# Editing a minibinder against ribosomal protein bS18-alanine N-acetyltransferase

The target is [ribosomal protein bS18]-alanine N-acetyltransferase from Gammaproteobacteria.

Target sequence: MSKTITIQPLLASHISQLDELYPPAQSPTLDFLSRVLNKPTGRSWCIVESEQVIGVAWFSVVGTEAEIIDIRVSANHRRRGYGHRLLHDSVSVLSSHGIQTVFLEVRCTNTAAISLYEKLGFAAIARREDYYEASAGLEDALVMRRQS

Starting binder: LEVIRRLEEFYDKNYREFTREERVFIRLLIRVLAHELSKGLKEKTVDFADFRVEIKPDGGITVYAPKKYEKKFKEIKKILGEYGIKMIFVENVN

Here is the predicted structure of the unmutated complex.
């Protein structure tokens, strides 16, 4: 009850706090994301707990369409609804600015994330075979779409 | 537009050839082209990451990108060319 949770636009001053969310071996890298989403086609939000960035969502925007490039929540803060709050609020802002359609890609086995996206109005529209690397080889992606 | 359908089909058949970051760029490029072609061509410059796309009033497209991407855009250039859209690749050294 004493912790303050806010959702706000990602600023340059926040970037130094994202290193823990983006270990060097993972893709997309933080360096790539910051360069892609620092352009007029980029939109990003973070979720902040008591002045500490604990999650981030990166979007690309063209016309009335947006795509989620990456969304992450700190390992220590997962399963507390923060991913839902971050995505809900950021998509709501996009919609208020005229975005009519949002796309994302998700591992087919990530049933928790898929369920969260479905609650937010996303529906699967395609499956891409062998899209992701996994410990046992390759894994499919679901392409999901939200229309408003 | 039929050219956009062809580009989307190309992506759906070939995404295994691309890294995750390259996939982000190619999907974004296709969406930029879809948007700009649907509203009638105007001179426009769009920047993303290490790439710049210039769309000329005559419909020509110049992509500025690191040299390592030139071969990866070869089929995209071919598809655009089949619909009368000339794409030129320019190495972005910085």
């Amino acid at each position: 009850m004493s912790k303050t949770i806010t959702i706000q636009p990602l600023l340059a001053s926040h970037i130094s706090q994202l290193d823990e969310l983006y270990p060097p071996a993972q893709s997309p890298t933080l360096d790539f994301l910051s360069r892609v989403l620092n352009k007029p086609t980029g939109r990003s939000w973070c979720i902040v707990e008591s002045e500490q960035v604990i999650g981030v969502a990166w979007f690309s925007v063209v016309g009335t369409e947006a795509e989620i490039i990456d969304i992450r929540v700190s390992a220590n803060h997962r399963r507390r609804g923060y991913g839902h709050r971050l995505l809900h609020d950021s998509v709501s802002v996009l919609s208020s600015h005229g975005i009519q359609t949002v796309f994302l890609e998700v591992r087919c086995t990530n049933t928790a994330a898929i369920s969260l996206y479905e609650k937010l109005g996303f529906a699967a529209i395609a499956r891409r075979e062998d899209y992701y690397e996994a410990s046992a080889g390759l894994e499919d992606a679901l392409v999901m779409r939200r229309q408003s | 537009l039929e050219v956009i359908r062809r580009l989307e089909e190309f992506y759906d058949k070939n995404y295994r050839e691309f890294t995750r970051e390259e996939r982000v760029f190619i999907r974004l490029l296709i969406r930029v082209l879809a948007h700009e072609l649907s509203k009638g061509l105007k001179e426009k410059t769009v920047d993303f990451a290490d790439f710049r796309v210039e769309i000329k009033p005559d419909g020509g497209i110049t992509v500025y990108a690191p040299k390592k991407y030139e071969k990866k855009f070869k089929e995209i250039k071919k598809i655009l060319g089949e619909y009368g859209i000339k794409m030129i690749f320019v190495e972005n050294v910085n």

All structures and binding outcomes here come from computation, and none from experiment.

## Binder helices 1 and 2

The first variant is Y11W/Y15H/E21M/R31M. In the starting binder, Y11 and Y15 pack on target R128 and hydrogen-bond to target Y131 and E129, respectively. Binder E21 hydrogen-bonds to target T29, and binder R31 forms a salt bridge with target E67. The combination is predicted to weaken binding sharply. No reliable pose emerges, so no single edit can be blamed. The start remains the template, meaning the best design so far.

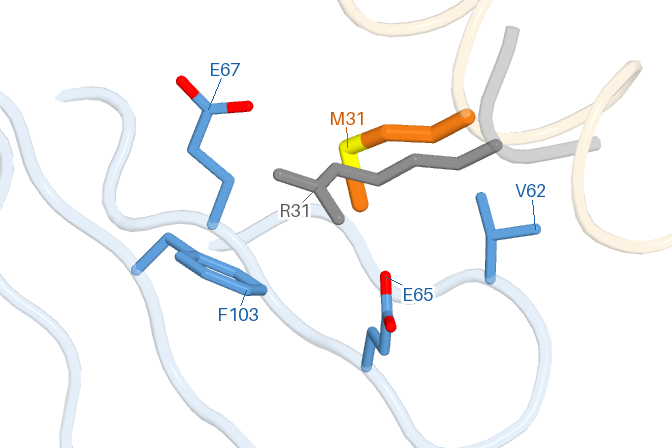
R31M near target V62, E65, E67 and F103, with the old side chain gray, the new one orange and target residues blue. These views use one predicted model apiece and draw its polar contacts as dashes; the text follows the consensus of the predictions, so the two can differ.

Y11W/R23F changes two neighbors of target Y131: binder Y11 hydrogen-bonds to that residue, and binder R23 packs on it and bonds to its backbone. This is expected to hurt badly. Binder W11 only grazes target R128 and Y131, while binder F23 packs without the hydrogen bond. Aromatic bulk probably cannot replace those polar contacts.

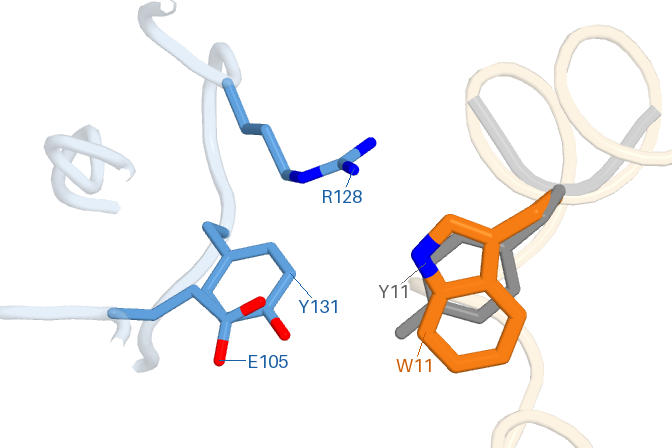
Y11W beside target E105, R128 and Y131.

Next is D12Q/R20F/E21Y/R27H. Binder D12, R20 and R27 form salt bridges with target R128, D70 and E67/E105, respectively, and binder E21 bonds to target T29. The edits are predicted to weaken binding. Binder Q12 still hydrogen-bonds to target R128, and both new aromatics pack on target P28, but binder H27 hardly reaches target E67. Losing the charge pairs is a likely cause.

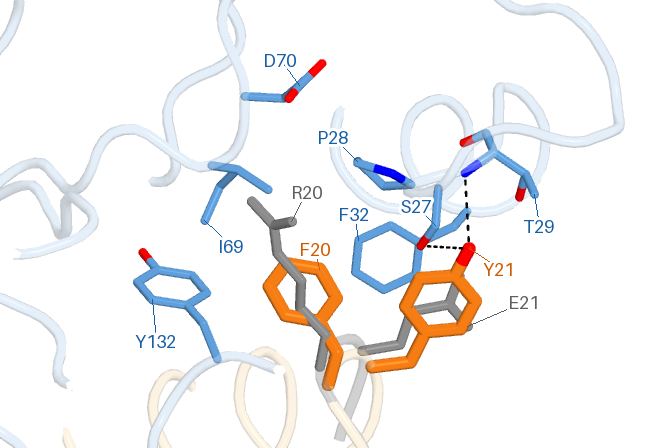
E21Y and R20F near target S27, P28, T29, F32 and D70.

E21L/R23I puts aliphatic side chains where the binder hydrogen-bonds to target T29 and Y131. The pair is expected to hurt a great deal, and the model finds no convincing placement. Neither leucine nor isoleucine has a side chain that can hydrogen-bond, which may matter against these target loops.

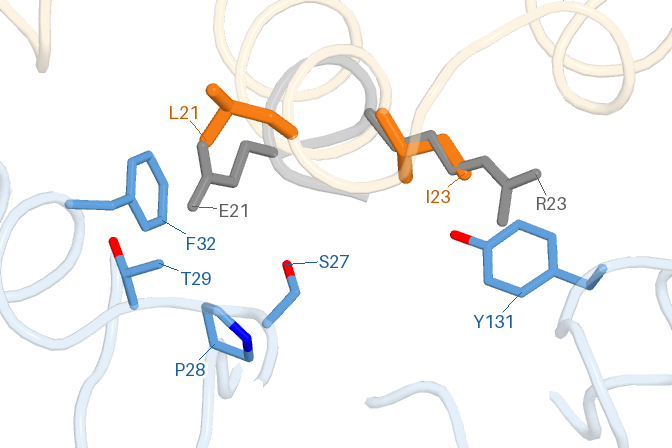
E21L and R23I near target P28, T29, F32 and Y131.

In Y15V/V24A/R31I/A49D, binder Y15 starts against target R128, E129 and Y131, and binder V24 against target F32 and I69. Binder R31 pairs with target E67, and binder A49 touches target R35 and V36. Together the edits are predicted to weaken binding greatly. There is no trustworthy pose to inspect, though shrinking positions 15 and 24 plausibly costs packing.

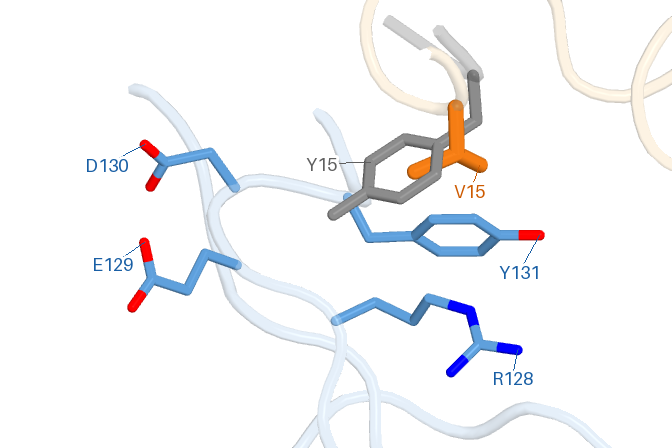
Y15V beside target R128, E129, D130 and Y131.

## The target strand around V62

R31W/F48A replaces binder R31, which packs on target V62 and pairs with E67, and binder F48, which only brushes target K39 and T41. Predicted binding is essentially unchanged, so the template stays. Binder W31 spreads over target S60 to V62 and E65 to E67, hydrogen-bonding to E65, while binder A48 packs on target T41. Broad packing may make up for the lost salt bridge.

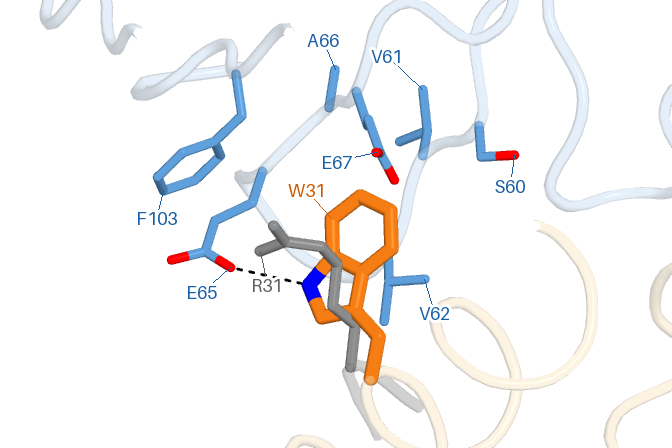
R31W against target S60, V62, E65 and E67.

R16K/H35Y alters binder R16, which hydrogen-bonds to the target E129 backbone, and binder H35, which rests on target V62 and G63. This variant is predicted to strengthen binding and becomes the template. Binder K16 forms a salt bridge with target D130, binder Y35 keeps the histidine's partners, and binder R31 gains a bond to the target S60 backbone. The new charge pair or the larger ring could be responsible.

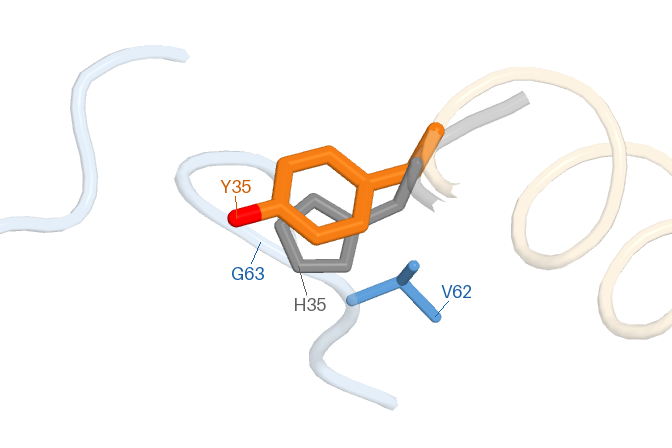
H35Y beside target V62 and G63.

## Polar contacts across the interface

D12Q/K16M/E21V/R23L removes the binder's salt bridges to target R128 and D130 and the side chains that bond to target T29 and Y131. It is expected to hurt severely. Binder Q12 hydrogen-bonds to target R128, but M16, V21 and L23 merely pack, on target D130/L138, F32 and Y131, respectively. Nonpolar contact seems a poor trade for the polar bonds, taken together.

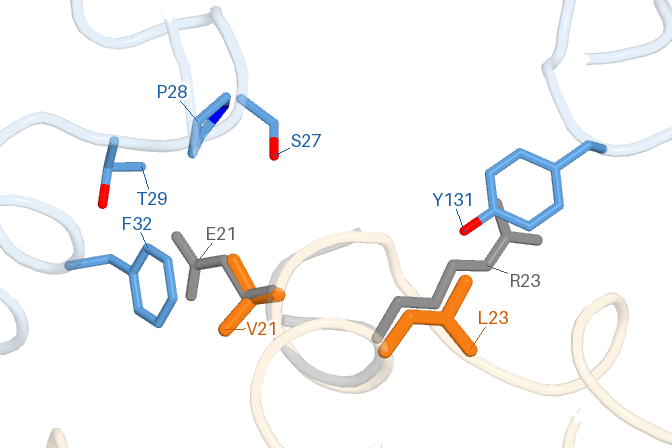
E21V and R23L near target T29, F32 and Y131.

With E21I/R23W/R31K/D50E, the binder residues that bond to target T29 and Y131 change again. So do binder R31, which now engages target S60, V62, E65 and E67, and binder D50, the partner of target R35. The set is predicted to weaken binding heavily, leaving no dependable pose. The edits at 31 and 50 preserve charge, so suspicion leans toward 21 and 23, without proof.

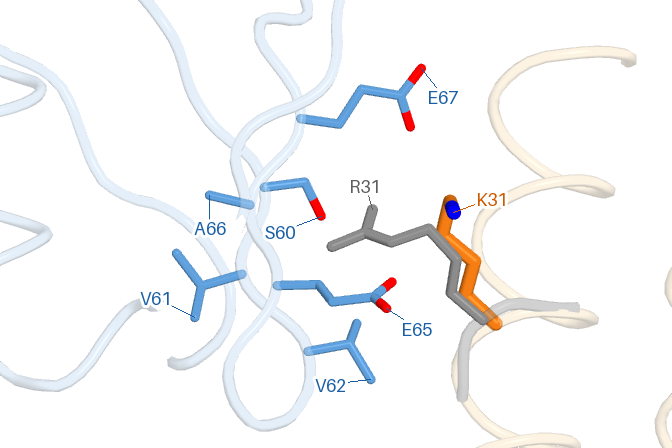
R31K near target S60, V62, E65 and E67.

D12M/R31N/A49S/D50E affects binder salt bridges to target R128, E67 and R35, plus the packing of binder A49 on that same R35. These edits are expected to hurt. Binder M12 only packs on target R128, and binder N31 hydrogen-bonds to target E67. Binder S49 touches target V36, and binder E50 keeps its salt bridge. Short, neutral asparagine offers neither arginine's charge nor tryptophan's surface, which may contribute.

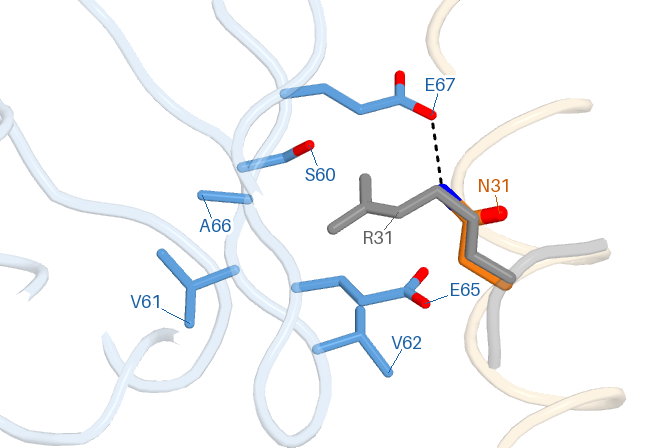
R31N near target S60, V62, E65 and E67.

Then comes R20Q/R27L/A49L/F51L. Binder R20 engages target S27, P28 and D70, and binder R27 lies near the like-charged target R128. Binder A49 packs on target R35, and binder F51 skims target F32. A large loss of binding is predicted. Binder L49 packs on target F32 and V36, but Q20 and L27 scarcely meet the target, and L51 has no stable contact. Any relief from charge repulsion is apparently outweighed by lost contacts.

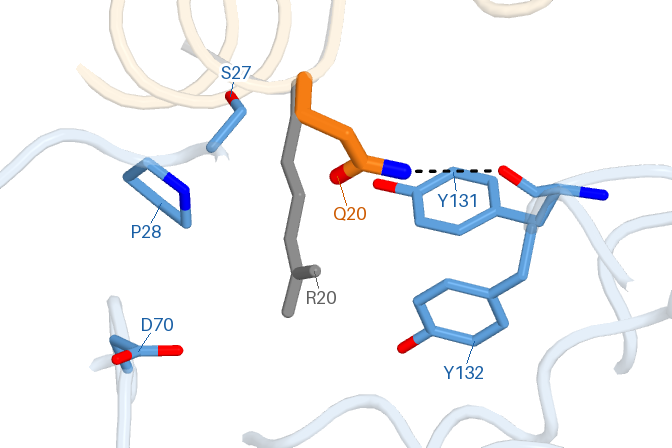
R20Q near target S27, P28, D70, Y131 and Y132.

## Binder position 16 and the periphery

K16R/F25N/V46I/K71E restores arginine where binder K16 pairs with target D130. Binder V46 only grazes target T41, and binder F25 and K71 have no lasting target contact. The variant is expected to help, and it becomes the template. Binder R16 bonds to the target E129 backbone again, binder N25 packs on target F32, and I46 and E71 make no persistent contact. These changes do not clearly explain the gain, but they suggest that the D130 salt bridge is dispensable.

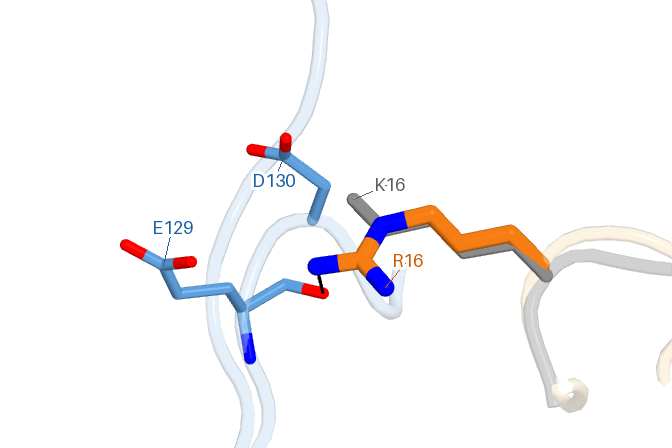
K16R beside target E129 and D130.

## The target's Y131 loop and acidic strands

Y11Q/R16Y/R23Y/R31K replaces the binder residues that hydrogen-bond to target Y131 (Y11 and R23) and E129 (R16), along with binder R31 at target V62, F103 and E67. It is predicted to weaken binding substantially. Binder Q11 is nearly out of contact and Y16 has no regular partner, while binder Y23 bonds to target E105 and R128 instead. Binder K31 pairs with target E65 and E67, so the loosened hold on the loop is the likelier problem.

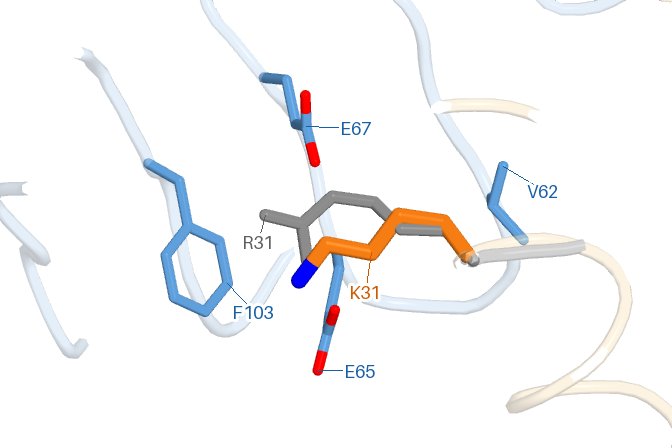
R31K near target V62, E65, E67 and F103.

Y11H/Y15L/R31Q/V32A shortens both binder tyrosines at target R128 and Y131, as well as binder R31 and V32, which pack on target V62. Expect this to hurt considerably. Binder H11 and Q31 make only glancing contact, although A32 still touches target V62. Binder L15 packs on target R128 and Y131, but neither it nor binder R16 bonds to target E129. The shorter side chains probably lack the reach for the original bonds.

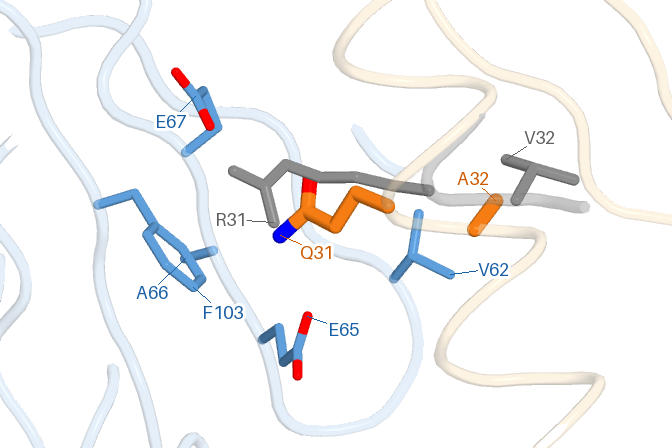
R31Q and V32A near target V62, E65, E67 and F103.

In Y15E/R23W/R27H/D50E, the outgoing binder Y15, R23 and R27 all touch target Y131. Binder R27 also pairs with target E67 and E105, and binder D50 with target R35. The prediction is much weaker binding. Binder E15 only packs on target Y131, and binder W23 hardly contacts the target. Binder H27 hydrogen-bonds to target E67, and E50 retains its salt bridge. Mostly neutral histidine likely suits the paired glutamates less well than arginine does.

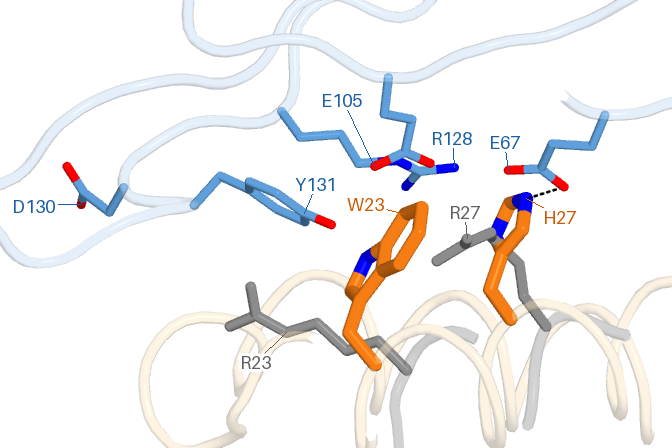
R27H and R23W near target E67, E105, R128 and Y131.

## Around target T29 and F32

E21D/V24F edits binder E21, which packs on target P28 and F32 and bonds to T29, and binder V24, which sits on target F32 and I69. The pair is expected to hurt. Binder F24 keeps valine's partners, while binder D21 retains only target F32. Aspartate has glutamate's charge but is one carbon shorter, so reach may matter, although the bulkier F24 could also be the cause.

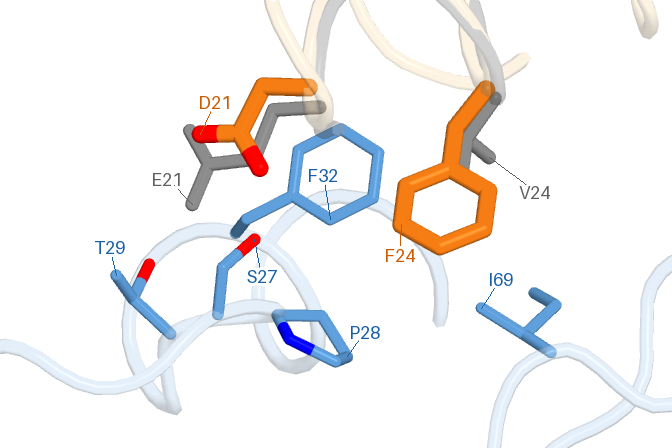
E21D and V24F near target P28, T29, F32 and I69.

E21R/R31I/V32I/D50H reverses the binder charge at target T29, replaces the partners of target E67 and R35, and enlarges binder V32 at target V62. The combination is predicted to weaken binding drastically, and no credible pose results. Disturbing several separate polar contacts at once is a plausible reason.

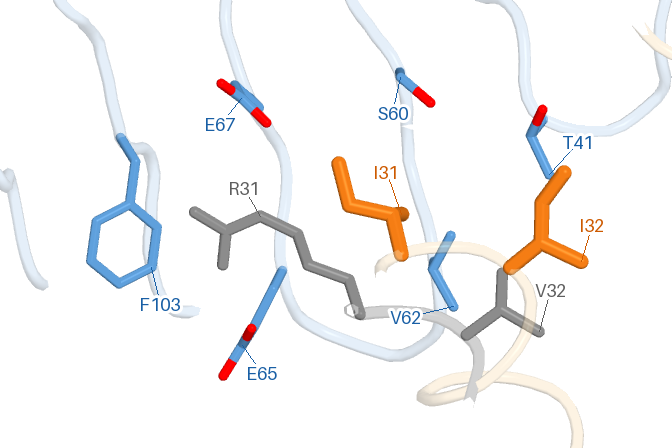
R31I and V32I near target S60, V62, E65, E67 and F103.

## The resulting interface

The best design carries F25N/H35Y/V46I/K71E, with position 16 back at arginine. It is predicted to bind far more strongly than the start, and its interface is modelled with confidence.

Final binder: LEVIRRLEEFYDKNYREFTREERVNIRLLIRVLAYELSKGLKEKTIDFADFRVEIKPDGGITVYAPKKYEEKFKEIKKILGEYGIKMIFVENVN

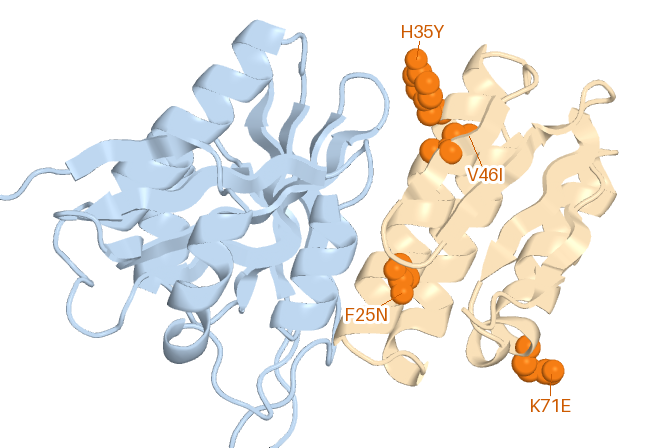
The final complex, with the target pale blue, the binder pale orange and side chains that differ from the start as orange spheres.

The predictions favor a binder that holds the target's R128 to Y131 stretch with long polar side chains: tyrosines at 11 and 15, arginine at 23, and arginine or lysine at 16, with binder D12 opposite target R128. They also favor binder R27 at target E67 and E105, binder R20 at target S27, binder E21 at target T29, and an acid at 50 facing target R35. Every variant replacing binder Y11, Y15, E21, R23 or R27 fares worse, though always with other edits present.

For packing, the favored design keeps binder V24 on target F32 and I69, and binder V32 and Y35 on target V62. Position 31 seems to need a large side chain that both packs and makes polar contact, as arginine and tryptophan do. The retained edits lie at the edges of the interface or outside it, and none is tested alone. What the predictions disfavor is shortening the central polar side chains or trading their hydrogen bonds and salt bridges for hydrophobic contact alone.